# A helical minibinder against an alphaproteobacterial mobile element protein

The binder covers one face of a long target helix, where leucines, isoleucines and alanines lie among charged side chains, along with a neighboring patch of loops and helix. The target is a mobile element protein from Alphaproteobacteria, and the binder is a 69-residue chain with three helices.

Target sequence: MKQYAGIDVSLEYSSVCVVDADGCIVREAKVLSEPDALIAWFAEHGVAMERIGLEACPLSQWLYAGMTKADLAVELIETRHARAAFRTMPVKTDKKDARGIAQLMRLGWFRPVHCKSLPAQEVRALLTARKLIQGKLHDIE

Starting binder: QHLTERERERVMDFLHMLWDLALEYGRQGTDAAMRELERIVTPELNKYSALEIRAMLKLTDRMIEGARQ

Predicted starting complex, target first:
């Protein structure tokens, strides 16, 4: 039986929803927002996911990299496309959530984002910002 | 200490802004672009508490790790 998952990423805990091929919820959980925790949770679930959806956000690349290394069938999905697809769904969702993302994975209604390492210039910009954040923390502590 | 739900949303919003700025100004690759990035980010940090800024620092490290693969 094919199963599909959606992950709604938050800073500390991510919401996970698993649906079957008919769209029925099989399991829901909150899992620590770290690659090892998500990997362990899916391993413990015991049924391989056909697709696992992550909406692209600042932390998603970090999670995606770890989950892909563990051979999980994870897909990063584009935020604007996901929001448009949610508007056409008959079930109203108050906000983006793991259930909606799982249904997008089941239905194939998503546009994958190609996520690779950033060029050195863009990484340097992140490092510059990090230095500003670190300096600010030092000033106020 | 743990962030409130609202503080988590504020931190996540900052990280989204930071990612977008890094792509835009990092892609340009000039000293002027880097100075403009600093000009935008520096005063923005004044809006946040020490707890929020501590979280931002940790999460920025994770963002950088993901960006490098």
């Amino acid at each position: 039986m094919k199963q599909y998952a959606g992950i709604d990423v938050s800073l500390e805990y991510s919401s996970v929803c698993v649906v079957d091929a008919d769209g029925c919820i099989v399991r829901e959980a909150k899992v620590l927002s770290e690659p090892d925790a998500l990997i362990a949770w899916f391993a413990e679930h015991g049924v391989a996911m056909e697709r696992i959806g992550l909406e692209a956000c600042p932390l998603s690349q970090w999670l995606y990299a770890g989950m892909t290394k563990a051979d999980l069938a994870v897909e990063l999905i584009e935020t604007r496309h996901a929001r448009a697809a949610f508007r056409t769904m008959p079930v109203k969702t108050d906000k983006k959530d793991a259930r909606g993302i799982a249904q997008l994975m089941r239905l194939g209604w998503f546009r994958p984002v190609h996520c690779k390492s950033l060029p050195a210039q863009e990484v340097r910009a992140l490092l510059t910002a990090r230095k500003l954040i670190q300096g600010k923390l030092h000033d106020i502590e | 200490q743990h962030l409130t739900e609202r503080e988590r949303e504020r931190v996540m919003d900052f990280l989204h802004m930071l990612w977008d700025l890094a792509l835009e100004y990092g892609r340009q690759g000039t000293d002027a672009a880097m100075r403009e990035l600093e000009r935008i980010v520096t005063p923005e940090l004044n809006k946040y508490s020490a707890l929020e800024i501590r979280a931002m620092l940790k999460l920025t490290d994770r963002m950088i790790e993901g960006a490098r693969q």

All structures and binding effects here are computed predictions, and none is an experimental measurement. In each round, a script mutates the current lead, meaning the best binder so far.

## Helix 2 against the long target helix

Round 1. For the binder carrying p.Glu5Arg and p.Leu37Phe, predicted association with the target is on par with the starting design. Binder position 5, in helix 1, has no lasting target contact with either side chain. In helix 2, Leu37 rests on target Ala125, and the larger phenylalanine also reaches Thr128 and Ala129. Covering more surface brings the pair no evident benefit, and neither mutation is kept.

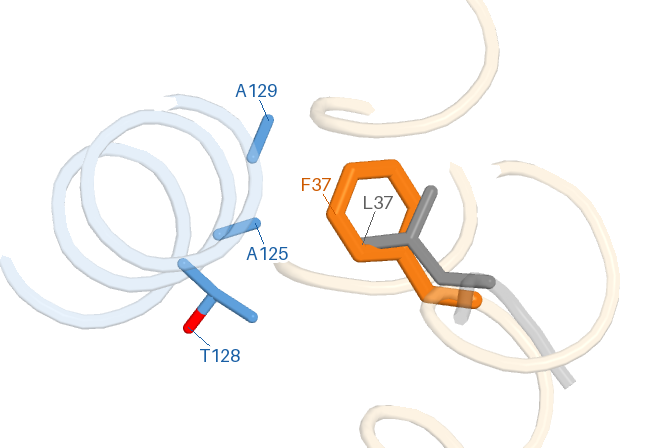
The p.Leu37Phe site, with the old side chain in gray, the new one in orange, and target Ala125, Thr128 and Ala129 in blue. Here and below, any dashes link polar atoms that lie close in one sampled model; some don't hold up in repeat predictions, and the text doesn't count them.

Round 2. The likely effect of p.Leu37Ile is that modelled binding gets neither stronger nor weaker. Isoleucine preserves the contact with target Ala125. Elsewhere, binder Gly29 and Met34 pick up target Arg124, while binder Leu23 leaves target Leu118 and Glu122. Position 37 appears to tolerate several hydrophobic shapes, and the starting design remains the current lead.

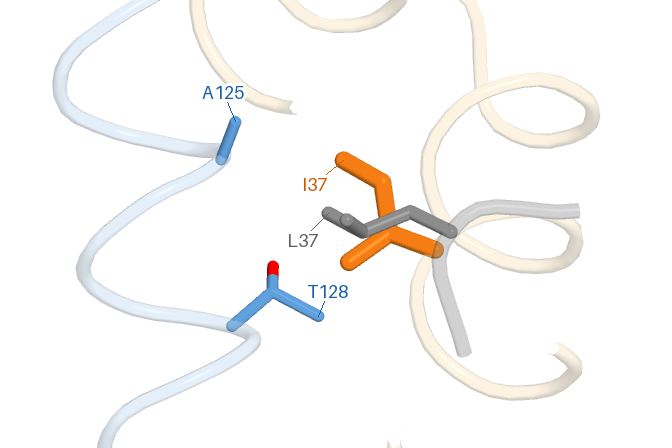
The p.Leu37Ile site beside target Ala125 and Thr128.

## Helices 1 and 2 at the margins of the interface

Round 3. The p.Phe14Glu mutant is classed as affinity-enhancing in the prediction. Binder Phe14, in helix 1, lies against target Ile133, whereas glutamate has no stable partner on the target. Neighboring contacts rearrange: binder Trp19 trades target Leu118 for Pro58, binder Leu23 gains target Leu126, and binder Leu15 and Leu18 lose target Pro58 and Ala129, respectively. Removing the ring may let helix 1 settle differently. The mutation is carried forward.

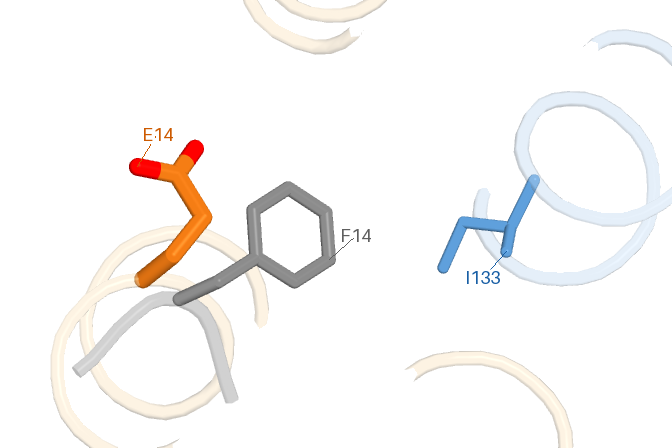
The p.Phe14Glu site with target Ile133.

Round 4. Against the current lead, p.Glu5Arg and p.Pro43Glu together are predicted to make a better binder. Neither position steadily touches the target before or after. Binder Met34 gains target Thr128 while other contacts lapse, so the interface offers no clear explanation. Replacing proline, which lacks a backbone amide hydrogen, could regularize helix 2, but neither mutation is tested alone. Both join the current lead.

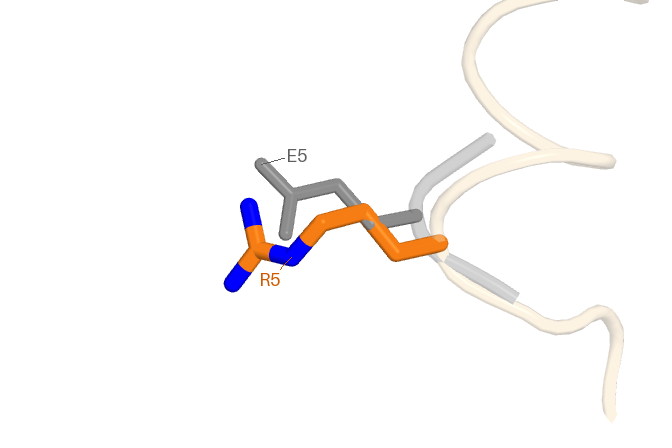
The p.Glu5Arg site, with no target residue near enough to be drawn.

Round 5. With p.Glu14Phe, the binder likely ranks below the current lead in predicted affinity. The restored ring meets target Ile133 again, and binder Leu15 and Leu18 recover their earlier partners. Meanwhile, binder Ala22 and Leu37 lose target Ala125, and binder Leu23 loses target Leu126. This reversal agrees with round 3 and suggests that an attractive local contact can cost packing elsewhere. Glu14 stays.

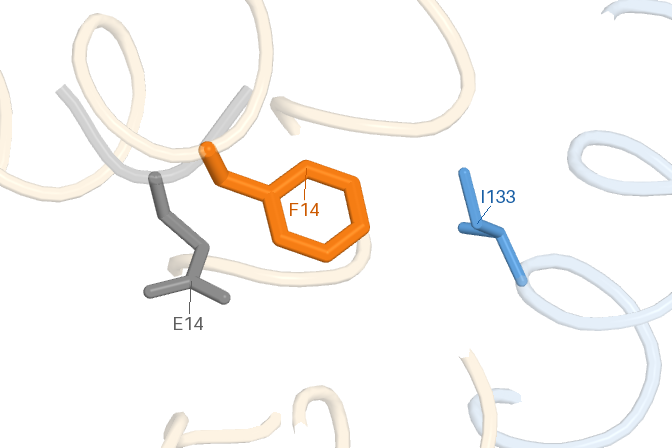
The p.Glu14Phe site with target Ile133.

## The binder's C-terminal end

Round 6. With p.Gln69Leu, modelled association with the target seems to deteriorate. The binder's terminal glutamine touches target Ala65 and hydrogen-bonds to target Lys69. Leucine retains the Ala65 contact, but the hydrogen bond disappears, which plausibly accounts for the decline. Gln69 is retained.

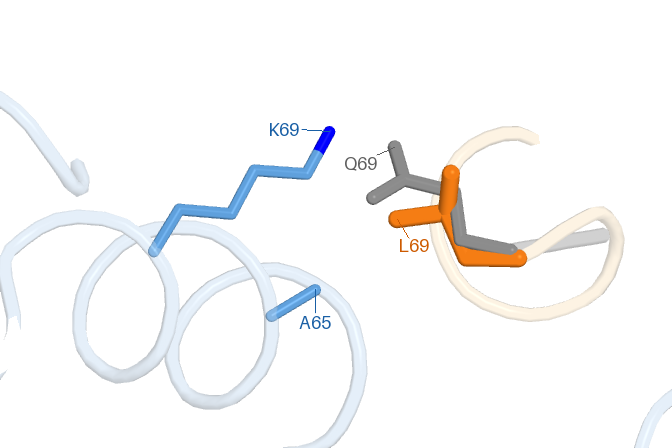
The p.Gln69Leu site near target Ala65 and Lys69.

Round 7. For the binder carrying p.Arg68Leu, computed association is on par with the current lead. Both side chains sit against target Val123 from the end of helix 3, suggesting that arginine serves here through its hydrocarbon stem more than its charge. Binder His16 loses target Pro58 and binder Ala67 loses target Leu118, without evident cost. The mutation is not adopted.

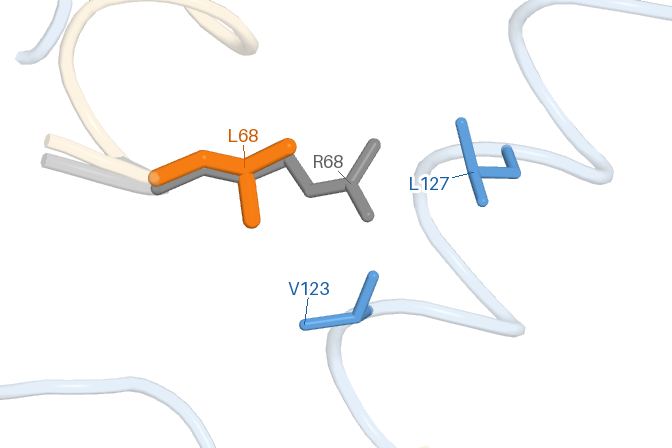
The p.Arg68Leu site with target Val123 and Leu127.

## Around target Trp62 and along the long helix

Round 8. The likely effect of p.Leu23Asp with p.Arg62His is that predicted binding gets much weaker. In helix 1, Leu23 lies against target Leu126, whereas aspartate gives up that contact and puts a negative charge near target Glu122. In helix 3, Arg62 forms a salt bridge with target Glu34 and lies across target Leu59 and Trp62, of which histidine keeps only Trp62. Either change could be costly, and their effects cannot be separated. Both are discarded.

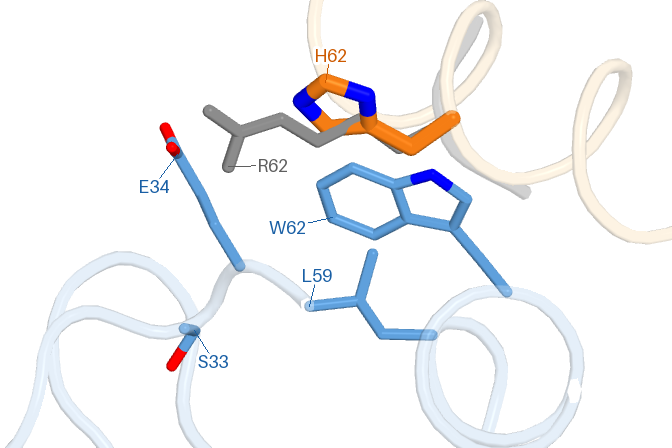
The p.Arg62His site among target Ser33, Glu34, Leu59 and Trp62.

Round 9. The p.Glu38Thr mutant has a predicted classification of affinity-neutral. Binder Glu38, in helix 2, spans target Thr128 and Leu132, while the shorter threonine reaches only Leu132. Neither the negative charge nor the extra reach appears essential. The current lead is unchanged.

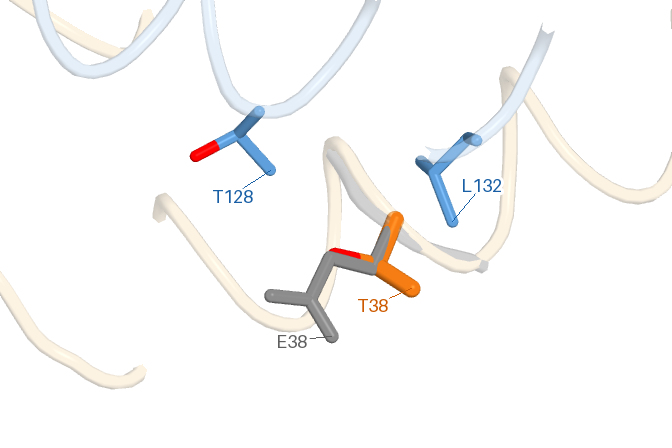
The p.Glu38Thr site beside target Thr128 and Leu132.

Round 10. Against the current lead, p.Ala67Glu is predicted to leave a far poorer binder. Both residues contact target Leu118 from helix 3, so the contacts alone do not explain the drop. One possibility is that a larger, charged side chain is hard to accommodate and hydrate beside this nonpolar loop residue. Ala67 stays.

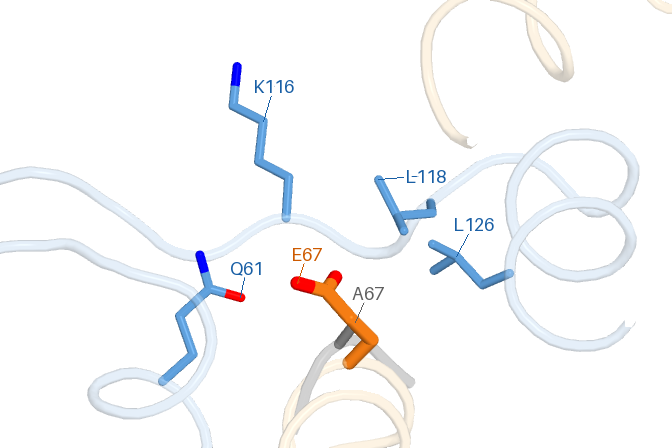
The p.Ala67Glu site with target Gln61, Lys116, Leu118 and Leu126.

Round 11. With p.Trp19Ser and p.Arg62Leu, the design is expected to rank far below the current lead as a binder. Binder Trp19 bridges target Pro58 and Leu126, linking the neighboring patch to the long helix, while serine only grazes Leu126. Leucine at binder position 62 still lies on target Leu59 and Trp62 but cannot pair with Glu34. The lost aromatic bulk, the lost salt bridge or both may be responsible. Neither mutation is kept.

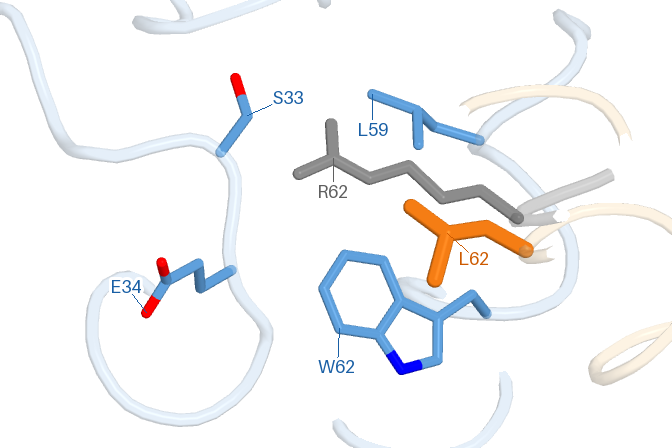
The p.Arg62Leu site among target Ser33, Glu34, Leu59 and Trp62.

## The end of helix 1 at target Gln121 and Glu122

Round 12. With p.Gly26Thr, computed association seems to deteriorate sharply. The backbone hydrogen bond to target Gln121 survives, and threonine adds side-chain contact with Gln121 and Ala125. However, binder Trp19 loses target Pro58, and binder Ala22 and Leu23 lose target Leu126. A branched side chain may wedge helix 1 away where glycine allows a close approach. Gly26 is retained.

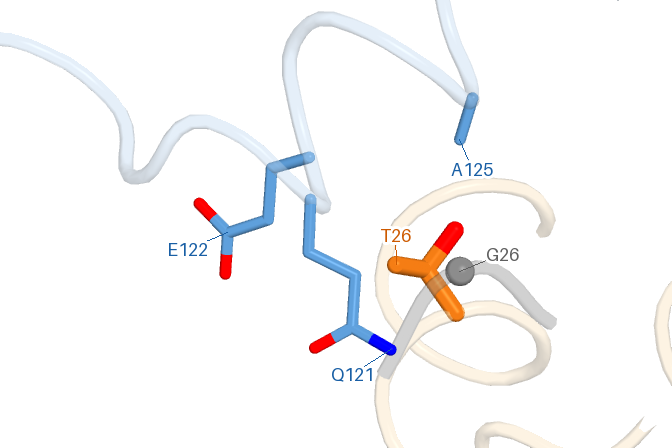
The p.Gly26Thr site facing target Gln121, Glu122 and Ala125.

Round 13. For the binder carrying p.Arg27His, predicted association is disfavored relative to the current lead. Histidine preserves the backbone hydrogen bond to target Gln121 and still touches Glu122, but arginine's salt bridge to that glutamate is gone. A shorter, mostly neutral side chain probably complements this acidic spot less well. The mutation is dropped.

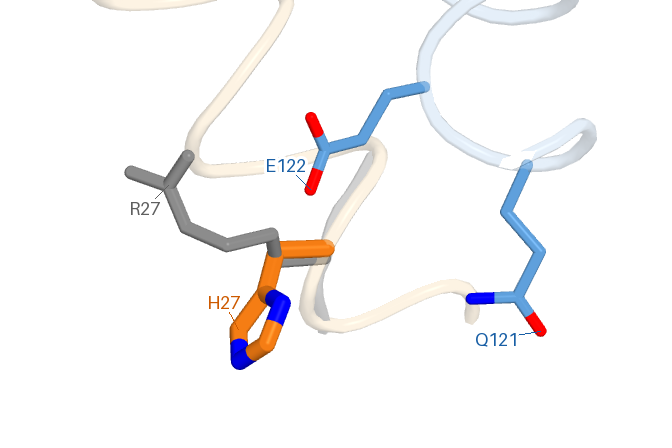
The p.Arg27His site with target Gln121 and Glu122.

## The patch at target Leu11 and the rim at Glu122

Round 14. The likely effect of p.Leu59Asn is that modelled binding gets stronger. The binder's Leu59, in helix 3, touches target Leu11 and the target's own Leu59. Asparagine keeps only Leu11, while binder Met12 gains target Ser10. The smaller polar residue may let its neighbors fit better, although the contacts do not establish a cause. Asn59 enters the current lead.

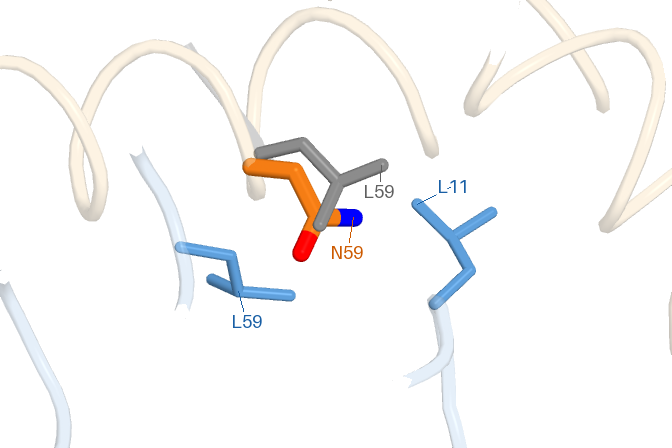
The binder's p.Leu59Asn site beside target Leu11 and Leu59.

Round 15. The p.Arg27Gln mutant is classed as affinity-reducing in the prediction. Glutamine makes a backbone hydrogen bond to target Gln121 but loses both the packing and the salt bridge with Glu122. Binder Trp19 also shifts from target Pro58 to Leu118, and binder Leu23 leaves target Leu126. As with histidine, the missing positive charge is a plausible cause. Arg27 stays.

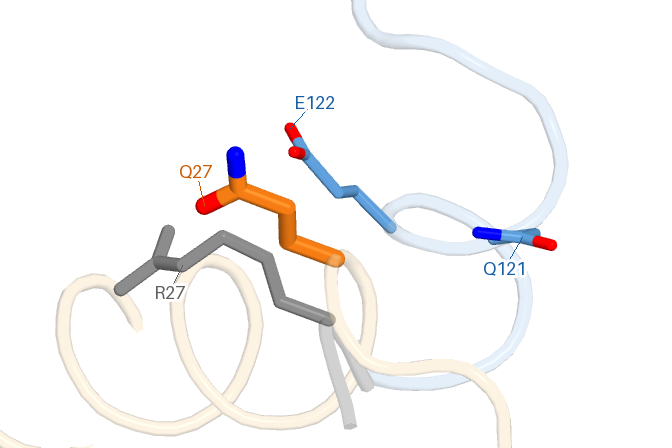
The p.Arg27Gln site with target Gln121 and Glu122.

## The two ends of the long target helix

Round 16. Against the current lead, p.Leu45Phe is predicted to give a poorer binder. Leu45, in helix 2, fits against target Ile133 and Lys136, whereas phenylalanine contacts only Ile133. The rigid, flat ring seems less suited to this site than a branched aliphatic chain. Leu45 is retained.

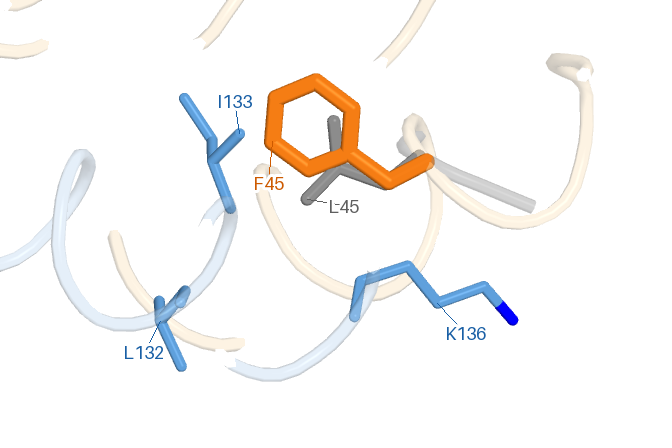
The p.Leu45Phe site near target Leu132, Ile133 and Lys136.

Round 17. With p.Ile53Val, the binder likely ranks alongside the current lead in computed affinity. Valine is one carbon smaller but still reaches target Lys136 and Leu137 from helix 3, which probably explains the tolerance. The current lead keeps Ile53.

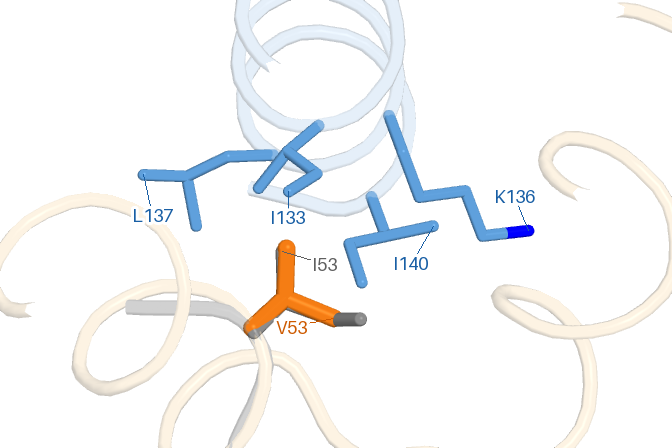
The p.Ile53Val site among target Ile133, Lys136, Leu137 and Ile140.

Round 18. With p.Arg27Lys, predicted association with the target seems to hold. Lysine lies against target Glu122 and makes a backbone hydrogen bond to Gln121, while binder Leu45 regains target Leu132. No salt bridge appears for lysine. Taken with histidine and glutamine, this suggests that a positive charge near Glu122 matters more than arginine's exact pairing geometry. The mutation is not carried forward.

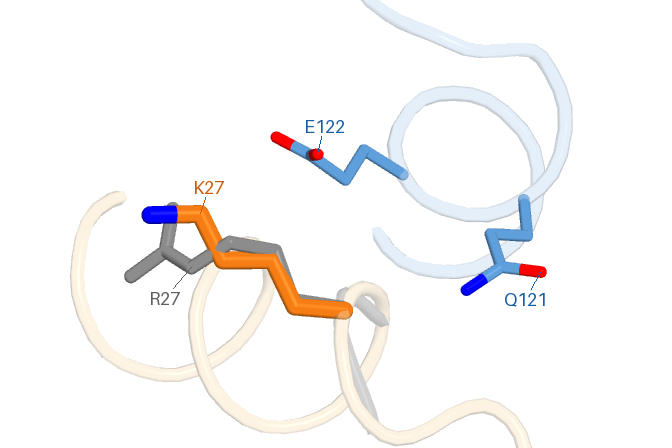
The p.Arg27Lys site with target Gln121 and Glu122.

## The whole interface

The best design overall is the lead from round 14, carrying p.Glu5Arg, p.Phe14Glu, p.Pro43Glu and p.Leu59Asn. It is predicted to bind far better than the starting design, and its interface is modelled with confidence.

Final binder: QHLTRRERERVMDELHMLWDLALEYGRQGTDAAMRELERIVTEELNKYSALEIRAMLKNTDRMIEGARQ

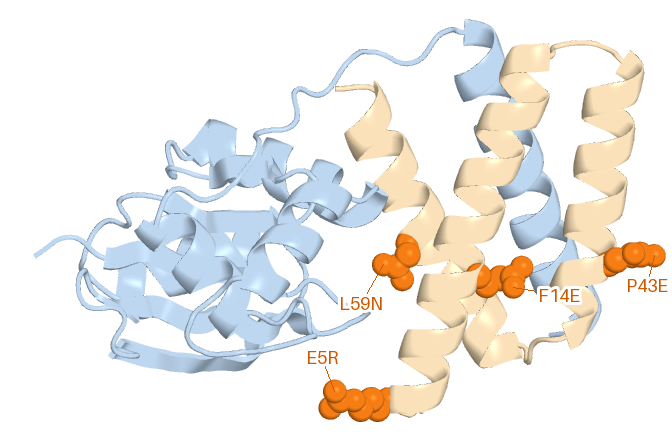
The final complex, with the target in pale blue, the binder in pale orange, and side chains that differ from the start as orange spheres.

The predictions favor a binder that lays nonpolar side chains along the long target helix and reaches across to the patch around target Pro58. Binder Trp19, Ala22, Leu23 and Ile64 gather around target Leu126, while binder Leu45, Ile53 and Leu57 cover the stretch around target Ile133 and Leu137. Binder positions 37, 38, 53 and 68 tolerate the replacements tried. Others are more selective, favoring glycine over threonine at 26, alanine over glutamate at 67, and leucine over phenylalanine at 45.

Around this core, the predictions favor arginine or lysine at binder position 27, facing target Glu122. The final model also pairs binder Arg54, Asp61 and Arg62 with target Glu141, Arg130 and Glu34, respectively. Keeping binder Trp19, Leu23 and Arg62 looks prudent, although the evidence comes only from double mutants.

Polar residues are favored at binder positions 14 (glutamate), 59 (asparagine) and 69 (glutamine), as is the combination of Arg5 and Glu43 away from the contact surface. The models argue against added bulk where the helices approach closely, acidic side chains beside target Leu118 and possibly Glu122, and hydrophobic contacts gained at the expense of neighboring packing.